Client: The target is a UPF0236 family transposase-like protein from Ligilactobacillus salitolerans, possibly just one domain of it, and the binder is a nanobody.

Target sequence: MNNIVAELVKILKSESSLLKKGQQINAFFVSLARQAISLALTQLDDELAQEKSQNQIHQKKQRTILTAFGEISYVRRYYRT

Starting nanobody: QVQLQESGGGLVQAGDSLRLSCTTSGSTLGIVLMGWFRQAPGEEREFGASIMLVAPPKYADSVKGRFTISRDNAKNTVYLQMNSLKAEDTAVYYCAASLAYPRRDPELYDYWGQGTQVTVSS

Modelled complex:
């Protein structure tokens, strides 16, 4: 939490116009959401992998989905059946 | 659309410090993870450190306590502060970026800089 507030304070202290500060804050929060969702989807795949047989062959690849925050990419396992 | 440029490499003596910089140009909105990898002659690229926007950094065991990764979002720059350098730290250091969270797997990073040489003499 303190790191988020610290970044916002840096933006508010800048010499930018009020409009540009608003754009920077919006971009910061969109970036945070993309990072959090990407990490969460990657962690979910790890948790689901723990529920599968350890003998199953897999390959990790990036997958991209479309969200309200734009395209979000995450790492996912693909299994042979 | 994303370009990474490393700087700050050079020749130093064991025990010295050096700071590497990686400046990002182009669209950065989708970047989830930035990292530093290194490659000694005849070796594979080795994970060094990585950083997200606000989460704690991650480090390889071999550099933990000696290297510090940090970022300046206003400058689109990520830094690697390397202290207490050893001869085994001699390598080409690469900045890398990913649109996903590949952790330490270099094959899953999307963008790479051209590298900067760090040479540590004894």
């Amino acid at each position: 939490m303190n790191n988020i507030v610290a970044e916002l304070v840096k933006i508010l202290k800048s010499e930018s116009s009020l409009l540009k500060k608003g754009q920077q804050i919006n971009a910061f929060f969109v970036s945070l959401a993309r990072q959090a969702i990407s990490l969460a989807l990657t962690q979910l795949d790890d948790e689901l992998a723990q529920e599968k047989s350890q003998n199953q062959i897999h390959q990790k690849k990036q997958r991209t989905i479309l969200t309200a925050f734009g395209e979000i990419s995450y790492v996912r396992r693909y299994y042979r059946t | 659309q994303v370009q990474l440029q490393e700087s700050g490499g050079g020749l130093v003596q064991a025990g010295d410090s050096l700071r590497l910089s990686c400046t990002t140009s182009g669209s950065t909105l989708g970047i989830v993870l930035m990292g530093w990898f290194r490659q000694a002659p005849g070796e594979e690229r080795e994970f060094g450190a990585s950083i997200m926007l606000v989460a704690p950094p991650k480090y390889a065991d071999s550099v933990k306590g000696r290297f510090t990764i940090s970022r300046d979002n206003a400058k689109n720059t990520v830094y690697l502060q390397m202290n207490s350098l050893k001869a085994e730290d001699t390598a080409v250091y690469y900045c890398a970026a990913s649109l996903a969270y590949p952790r330490r797997d270099p094959e899953l990073y999307d963008y790479w800089g051209q590298g900067t040489q760090v040479t540590v003499s004894s």

How does the starting design sit?

Consultant: Every structure and outcome here is a prediction, with no binding measurements behind it. Numbering runs sequentially along each chain, without an antibody scheme.

The nanobody's three binding loops cover a helix and neighbouring strands. In CDR1, Leu29 and Val32 lie against target Val30, Arg34, Gln35 and Ser38. In CDR2, Met52, Leu53 and Val54 surround target Gln35 and reach Phe28, Leu32 and Leu39. In CDR3, Tyr101 rests on target Leu39 and Thr42, Arg103 forms a salt bridge with target Asp46, and Ala100, Leu108 and Asp110 gather around target Gln62 on a strand.

Client: What does Leu99Arg with Pro102Glu do in CDR3?

Consultant: Predicted affinity decreases. Leu99 only grazes target Ser38 and Ser73, and Pro102 grazes Val75. The mutant has no reliable pose, so contacts offer no explanation, though losing proline's rigidity could loosen the loop.

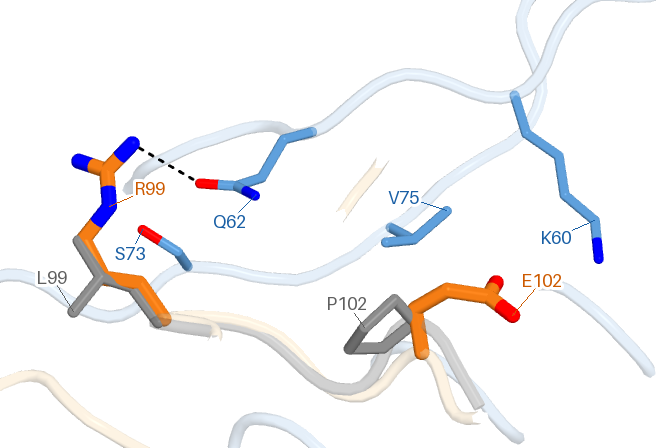
Leu99Arg and Pro102Glu near target Gln62, Ser73 and Val75, with old side chains gray, new ones orange and target residues blue. Here and below, any dashes link polar atoms that lie close in one sampled model; only those that persist from model to model count as bonds in the text.

Client: And Leu99Arg paired with Ser98Thr?

Consultant: Computed binding goes down. Ser98 sits just within reach of target Gln62, and the mutant cannot be placed with confidence. Arginine at 99 is common to both mutants and may suit the loop poorly, but it is never tried alone.

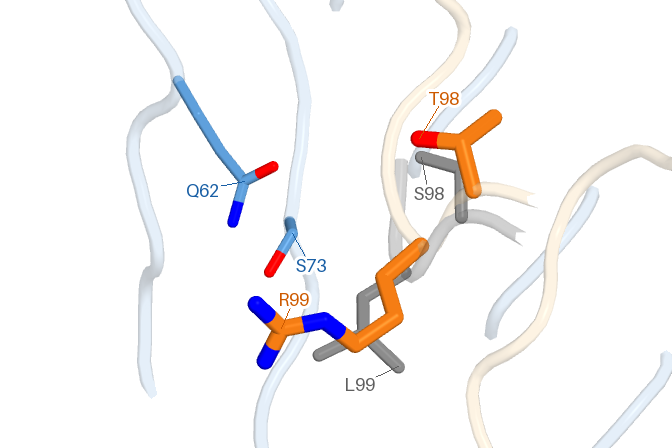
Ser98Thr and Leu99Arg beside target Gln62 and Ser73.

Client: How about Arg103Lys and Leu108Val?

Consultant: The mutant is far less likely to bind, by the model. Arg103 pairs with target Asp46, while Leu108 covers Val75 and hydrogen-bonds to Gln62 through its backbone. Charge and hydrophobicity are conserved, yet no dependable pose emerges. Arginine's broad charged tip or leucine's reach may matter.

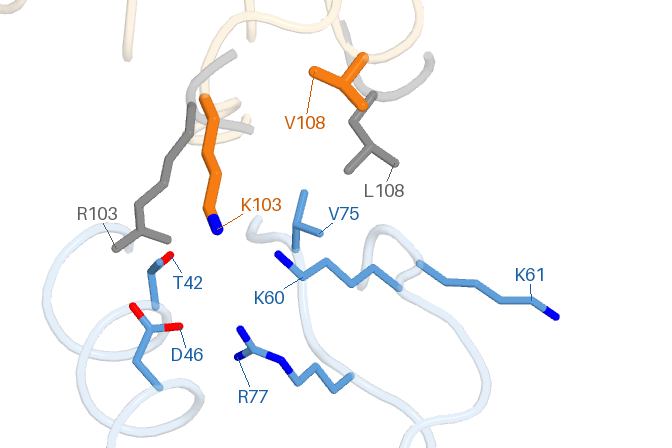
Arg103Lys and Leu108Val with target Asp46, Lys60 and Val75.

Client: What happens with Val32His in CDR1 and Val54Met in CDR2?

Consultant: Predicted affinity is much lower. Val32 fits against target Gln35 and Ser38, and Val54 against Asn3, Ile4, Phe28 and Leu32. Both replacements are larger and might crowd the helix, although the mutant's placement is too uncertain to tell.

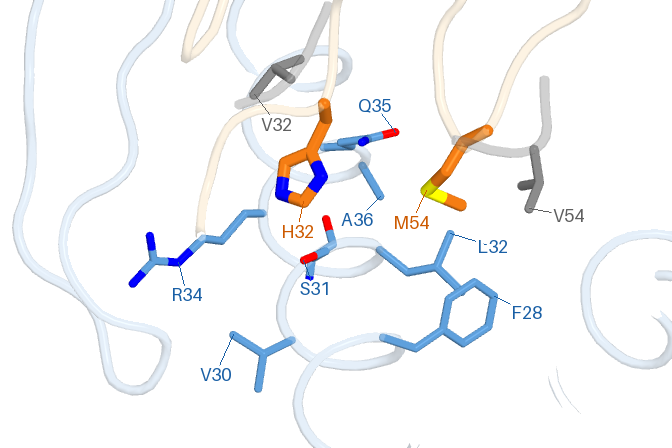
Val32His and Val54Met, laid onto the earlier pose, near target Leu32, Arg34 and Gln35.

Client: Next, Gly30Lys with Asp110Asn?

Consultant: Computed binding goes up sharply, and this becomes the working design. Gly30 hardly reaches target Arg34, whereas Lys30 lays its chain along that residue and forms a salt bridge with Glu71 on a strand. Asn110 keeps the hydrogen bond to target Gln62 while shedding a negative charge, and binder Leu29 gains contact with target Ala27. Lysine's new contacts are the likelier cause, but the substitutions arrive together.

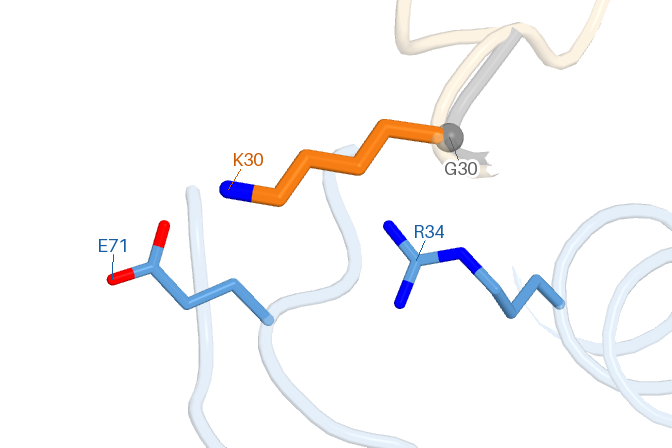
Gly30Lys beside target Arg34 and Glu71.

Client: From there, what about Lys30Arg and Leu99Tyr?

Consultant: The modelled interface deteriorates. Arg30 keeps the salt bridge to target Glu71 but no longer lies along Arg34, and Tyr99 stays as peripheral as leucine. Binder Leu29 leaves target Ala27, and binder Ile31 loses a backbone hydrogen bond to target Gln35. Keeping the charge pair is apparently not enough.

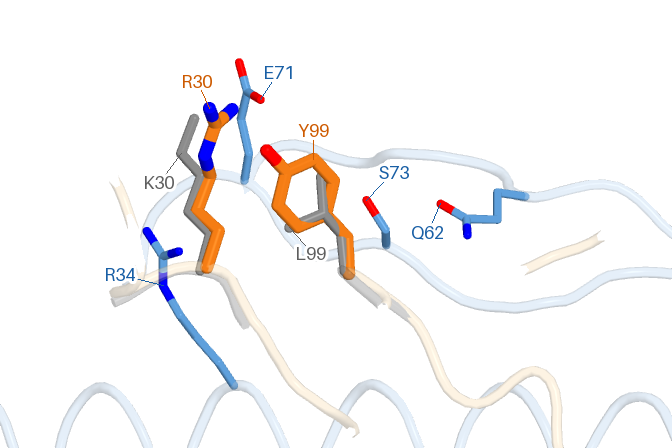
Lys30Arg and Leu99Tyr with target Arg34, Gln62, Glu71 and Ser73.

Client: And Val54Phe with Asn110His?

Consultant: Predicted affinity decreases steeply. In the working design, Val54 nestles against target Leu32, Gln35 and Ala36, and Asn110 hydrogen-bonds to Gln62. Rings may be awkward at either site, but the mutant gives no trustworthy pose to check.

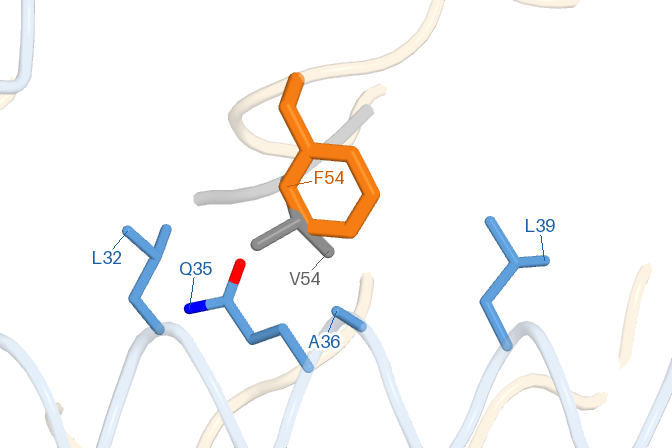
Val54Phe near target Leu32, Gln35, Ala36 and Leu39.

Client: How do Ser98Asp and Ala100Phe fare?

Consultant: Computed binding goes down a long way. Ala100 lies against target Gln62, Ser73 and Tyr74, with Ser98 at the fringe of Gln62. The mutant's position is unresolved. Phenylalanine may need more room than the strands allow, or aspartate may bring an unpartnered charge.

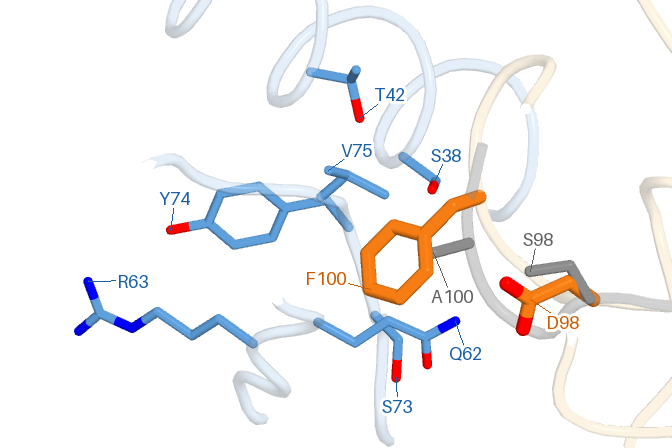
Ser98Asp and Ala100Phe, laid onto the earlier pose, by target Gln62, Ser73 and Tyr74.

Client: What if Val54Phe comes with Ala55Gly?

Consultant: The modelled interface deteriorates badly. Phe54 meets target Phe28 and Leu32 and makes a backbone hydrogen bond to Gln35, but gives up Ala36. Gly55 loses alanine's faint touch on target Leu39. Farther off, binder Ile31 and Leu108 lose their backbone hydrogen bonds, and Val32 leaves target Ser38. That suggests the ring is accommodated by shifting the whole nanobody, though glycine's flexibility could contribute.

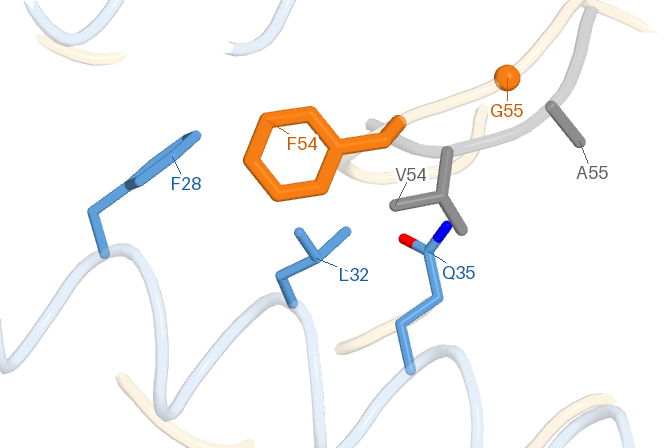
Val54Phe and Ala55Gly near target Phe28, Leu32 and Gln35, with the old binder laid onto the new pose.

Client: What of Ser98Asn with Tyr101Phe?

Consultant: By the model, that mutant is much less likely to bind. Tyr101 covers target Leu39 and Thr42, and phenylalanine removes only its hydroxyl. Asparagine enlarges position 98 beside target Gln62. With no convincing pose, the size of the drop goes unexplained.

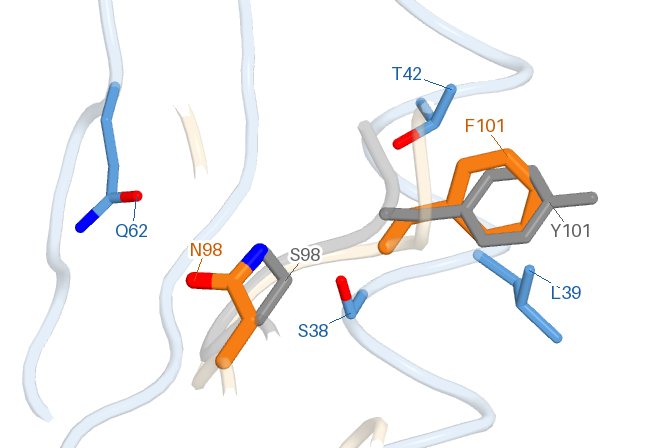
Ser98Asn and Tyr101Phe with target Ser38, Leu39, Thr42 and Gln62.

Client: And Lys30Trp together with Met52Ser?

Consultant: Predicted affinity is about the same, so the working design stays. Trp30 spreads over target Arg34 and Glu71 without a salt bridge, while Ser52 gives up most of methionine's contact with Gln35 and Leu39. Binder Val54 moves from target Leu32 to Leu39, and binder Arg103 adds a hydrogen bond to target Gln43. Packing may stand in for charge at position 30, or gains and losses may cancel.

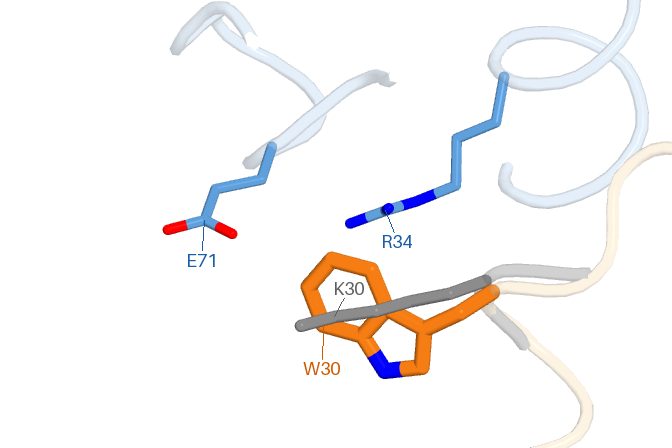
Lys30Trp beside target Arg34 and Glu71.

Client: What about Leu29Ser and Leu53Asp?

Consultant: Predicted affinity increases, and both substitutions join the working design. Ser29 trades leucine's contacts with target Ala27, Val30 and Ser31 for a backbone hydrogen bond to Arg34. Asp53 leaves target Phe28 but stays against Leu32 and Gln35, adding a side-chain hydrogen bond to Gln35 alongside the backbone one. Binder Val32 now reaches target Arg34, and Tyr101 gains a backbone hydrogen bond to target Ser38, though Ile31 loses its bond to Gln35. Smaller polar residues seem to suit this polar stretch of helix, but neither can be credited separately.

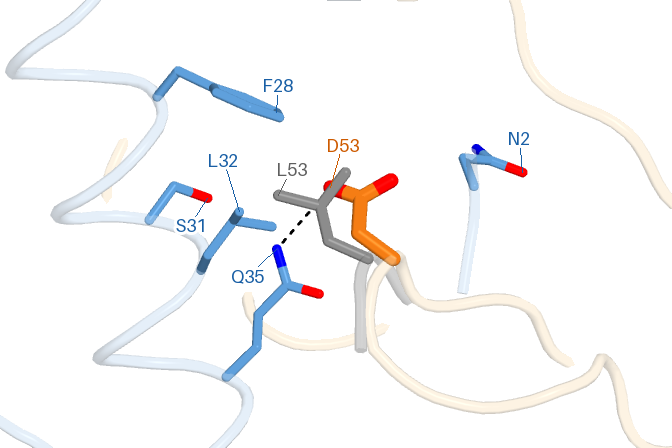
Leu53Asp among target Phe28, Ser31, Leu32 and Gln35.

Client: Then Ala100Asp with Asn110Asp?

Consultant: Computed binding goes down. Asp100 adds a hydrogen bond to target Gln62 and touches Val75, and binder Arg103 picks up target Thr42 and Asp45. However, Asp110 has no steady contact, binder Ser98 loses the hydrogen bond it now makes to Gln62, and the Ser29 bond and Lys30 salt bridge disappear. Aspartate at 110 does bond to Gln62 in the starting design, so the trouble may be two acids close together.

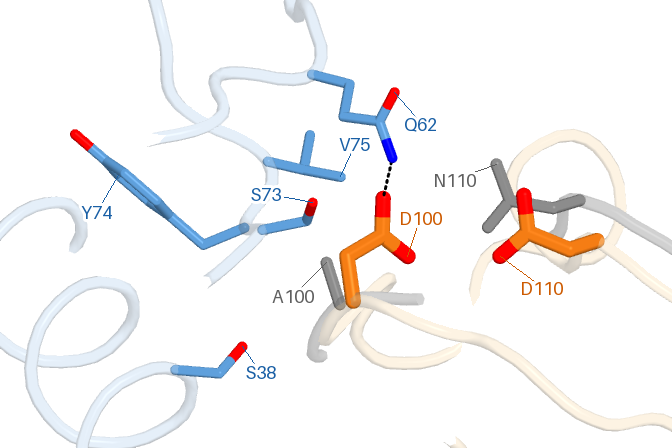
Ala100Asp and Asn110Asp near target Gln62, Ser73, Tyr74 and Val75.

Client: How does Lys30His with Val54Lys compare?

Consultant: Predicted affinity is far lower, and no pose can be trusted. Histidine is shorter and mostly uncharged, so it probably cannot reproduce lysine's link to target Glu71. Since the Trp30 mutant manages without that salt bridge, I suspect Lys54 more: it brings a long, charged chain to target Leu32 and Ala36.

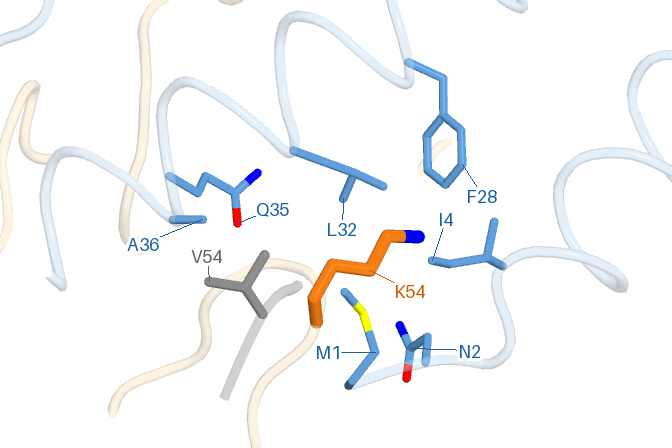
Val54Lys, laid onto the earlier pose, near target Leu32, Gln35 and Ala36.

Client: And Ala100Leu with Tyr101Pro?

Consultant: The modelled interface deteriorates severely. Leu100 extends alanine's contacts to target Val75, and Pro101 still touches Leu39 and Thr42. But tyrosine's backbone hydrogen bond to target Ser38 is gone, plausibly because proline has no amide hydrogen to donate. Binder Lys30 and Val32 also come off target Arg34, and Ser98 loses its bond to Gln62.

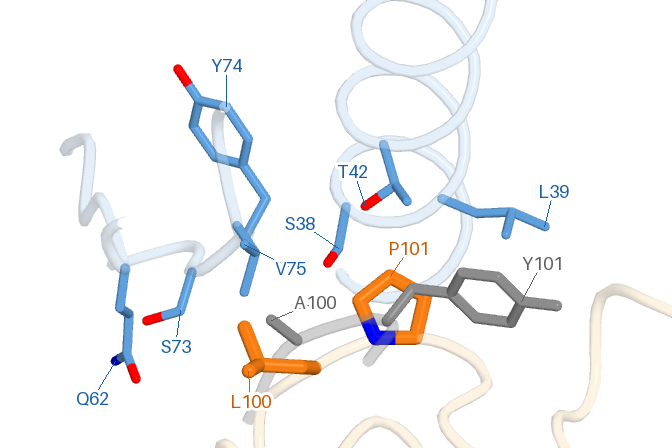
Ala100Leu and Tyr101Pro with target Ser38, Leu39, Thr42, Gln62 and Val75.

Client: What comes of Val32His with Asp53Gln?

Consultant: Predicted affinity decreases. His32 touches only target Gln35, where valine spans Arg34, Gln35 and Ser38. Gln53 keeps a side-chain hydrogen bond to Gln35 but loses the backbone one. Binder Ser29 and Lys30 disengage from target Arg34, and Met52 from Gln35, despite new contacts through Val54 and Tyr101. The larger side chains may hold the loops away from the helix.

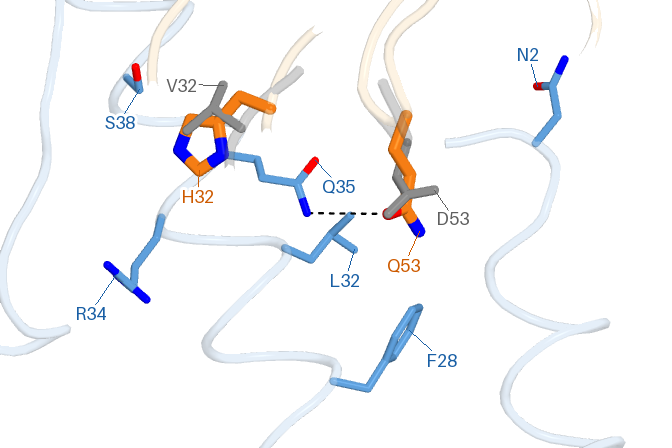
Val32His and Asp53Gln beside target Leu32, Arg34, Gln35 and Ser38.

Client: Which design is best overall?

Consultant: The one carrying Leu29Ser, Gly30Lys, Leu53Asp and Asp110Asn. Its predicted affinity is much higher than the starting design's, with moderate confidence in the modelled interface.

Final nanobody: QVQLQESGGGLVQAGDSLRLSCTTSGSTSKIVLMGWFRQAPGEEREFGASIMDVAPPKYADSVKGRFTISRDNAKNTVYLQMNSLKAEDTAVYYCAASLAYPRRDPELYNYWGQGTQVTVSS

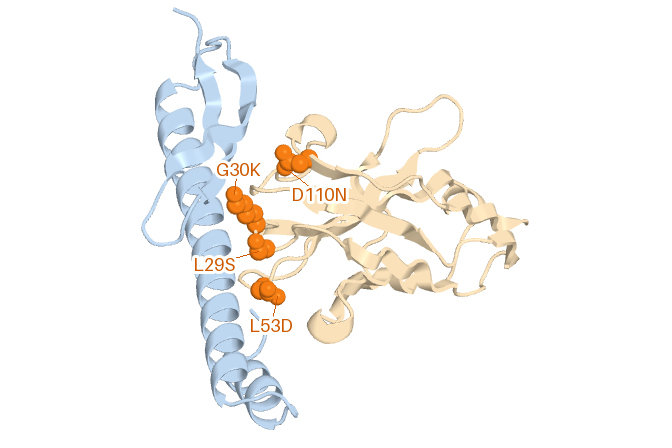
The whole final complex, with the target pale blue, the binder pale orange and side chains that differ from the start as orange spheres.

Client: So what does this target want from a binder?

Consultant: The predictions favor a close fit along the helix, centred on target Arg34 and Gln35, together with a hold on Gln62 in the strands. On the binder, that means small polar residues at 29 and 53, compact valines at 32 and 54, and a side chain at 30 that lies along target Arg34 and reaches Glu71. Lysine does this, and tryptophan appears tolerable.

In CDR3, they favor Ser98, Ala100, Leu108 and Asn110 around target Gln62, Tyr101 over Leu39 and Thr42 with its backbone bonded to Ser38, and Arg103 facing Asp46.

They disfavor larger residues at 32, 54, 98 and 100, arginine at 99, proline at 101, and acids at both 100 and 110. Because every substitution comes paired with another, these preferences are inferences. Still, a new contact in one loop is repeatedly outweighed when the others lose their hold.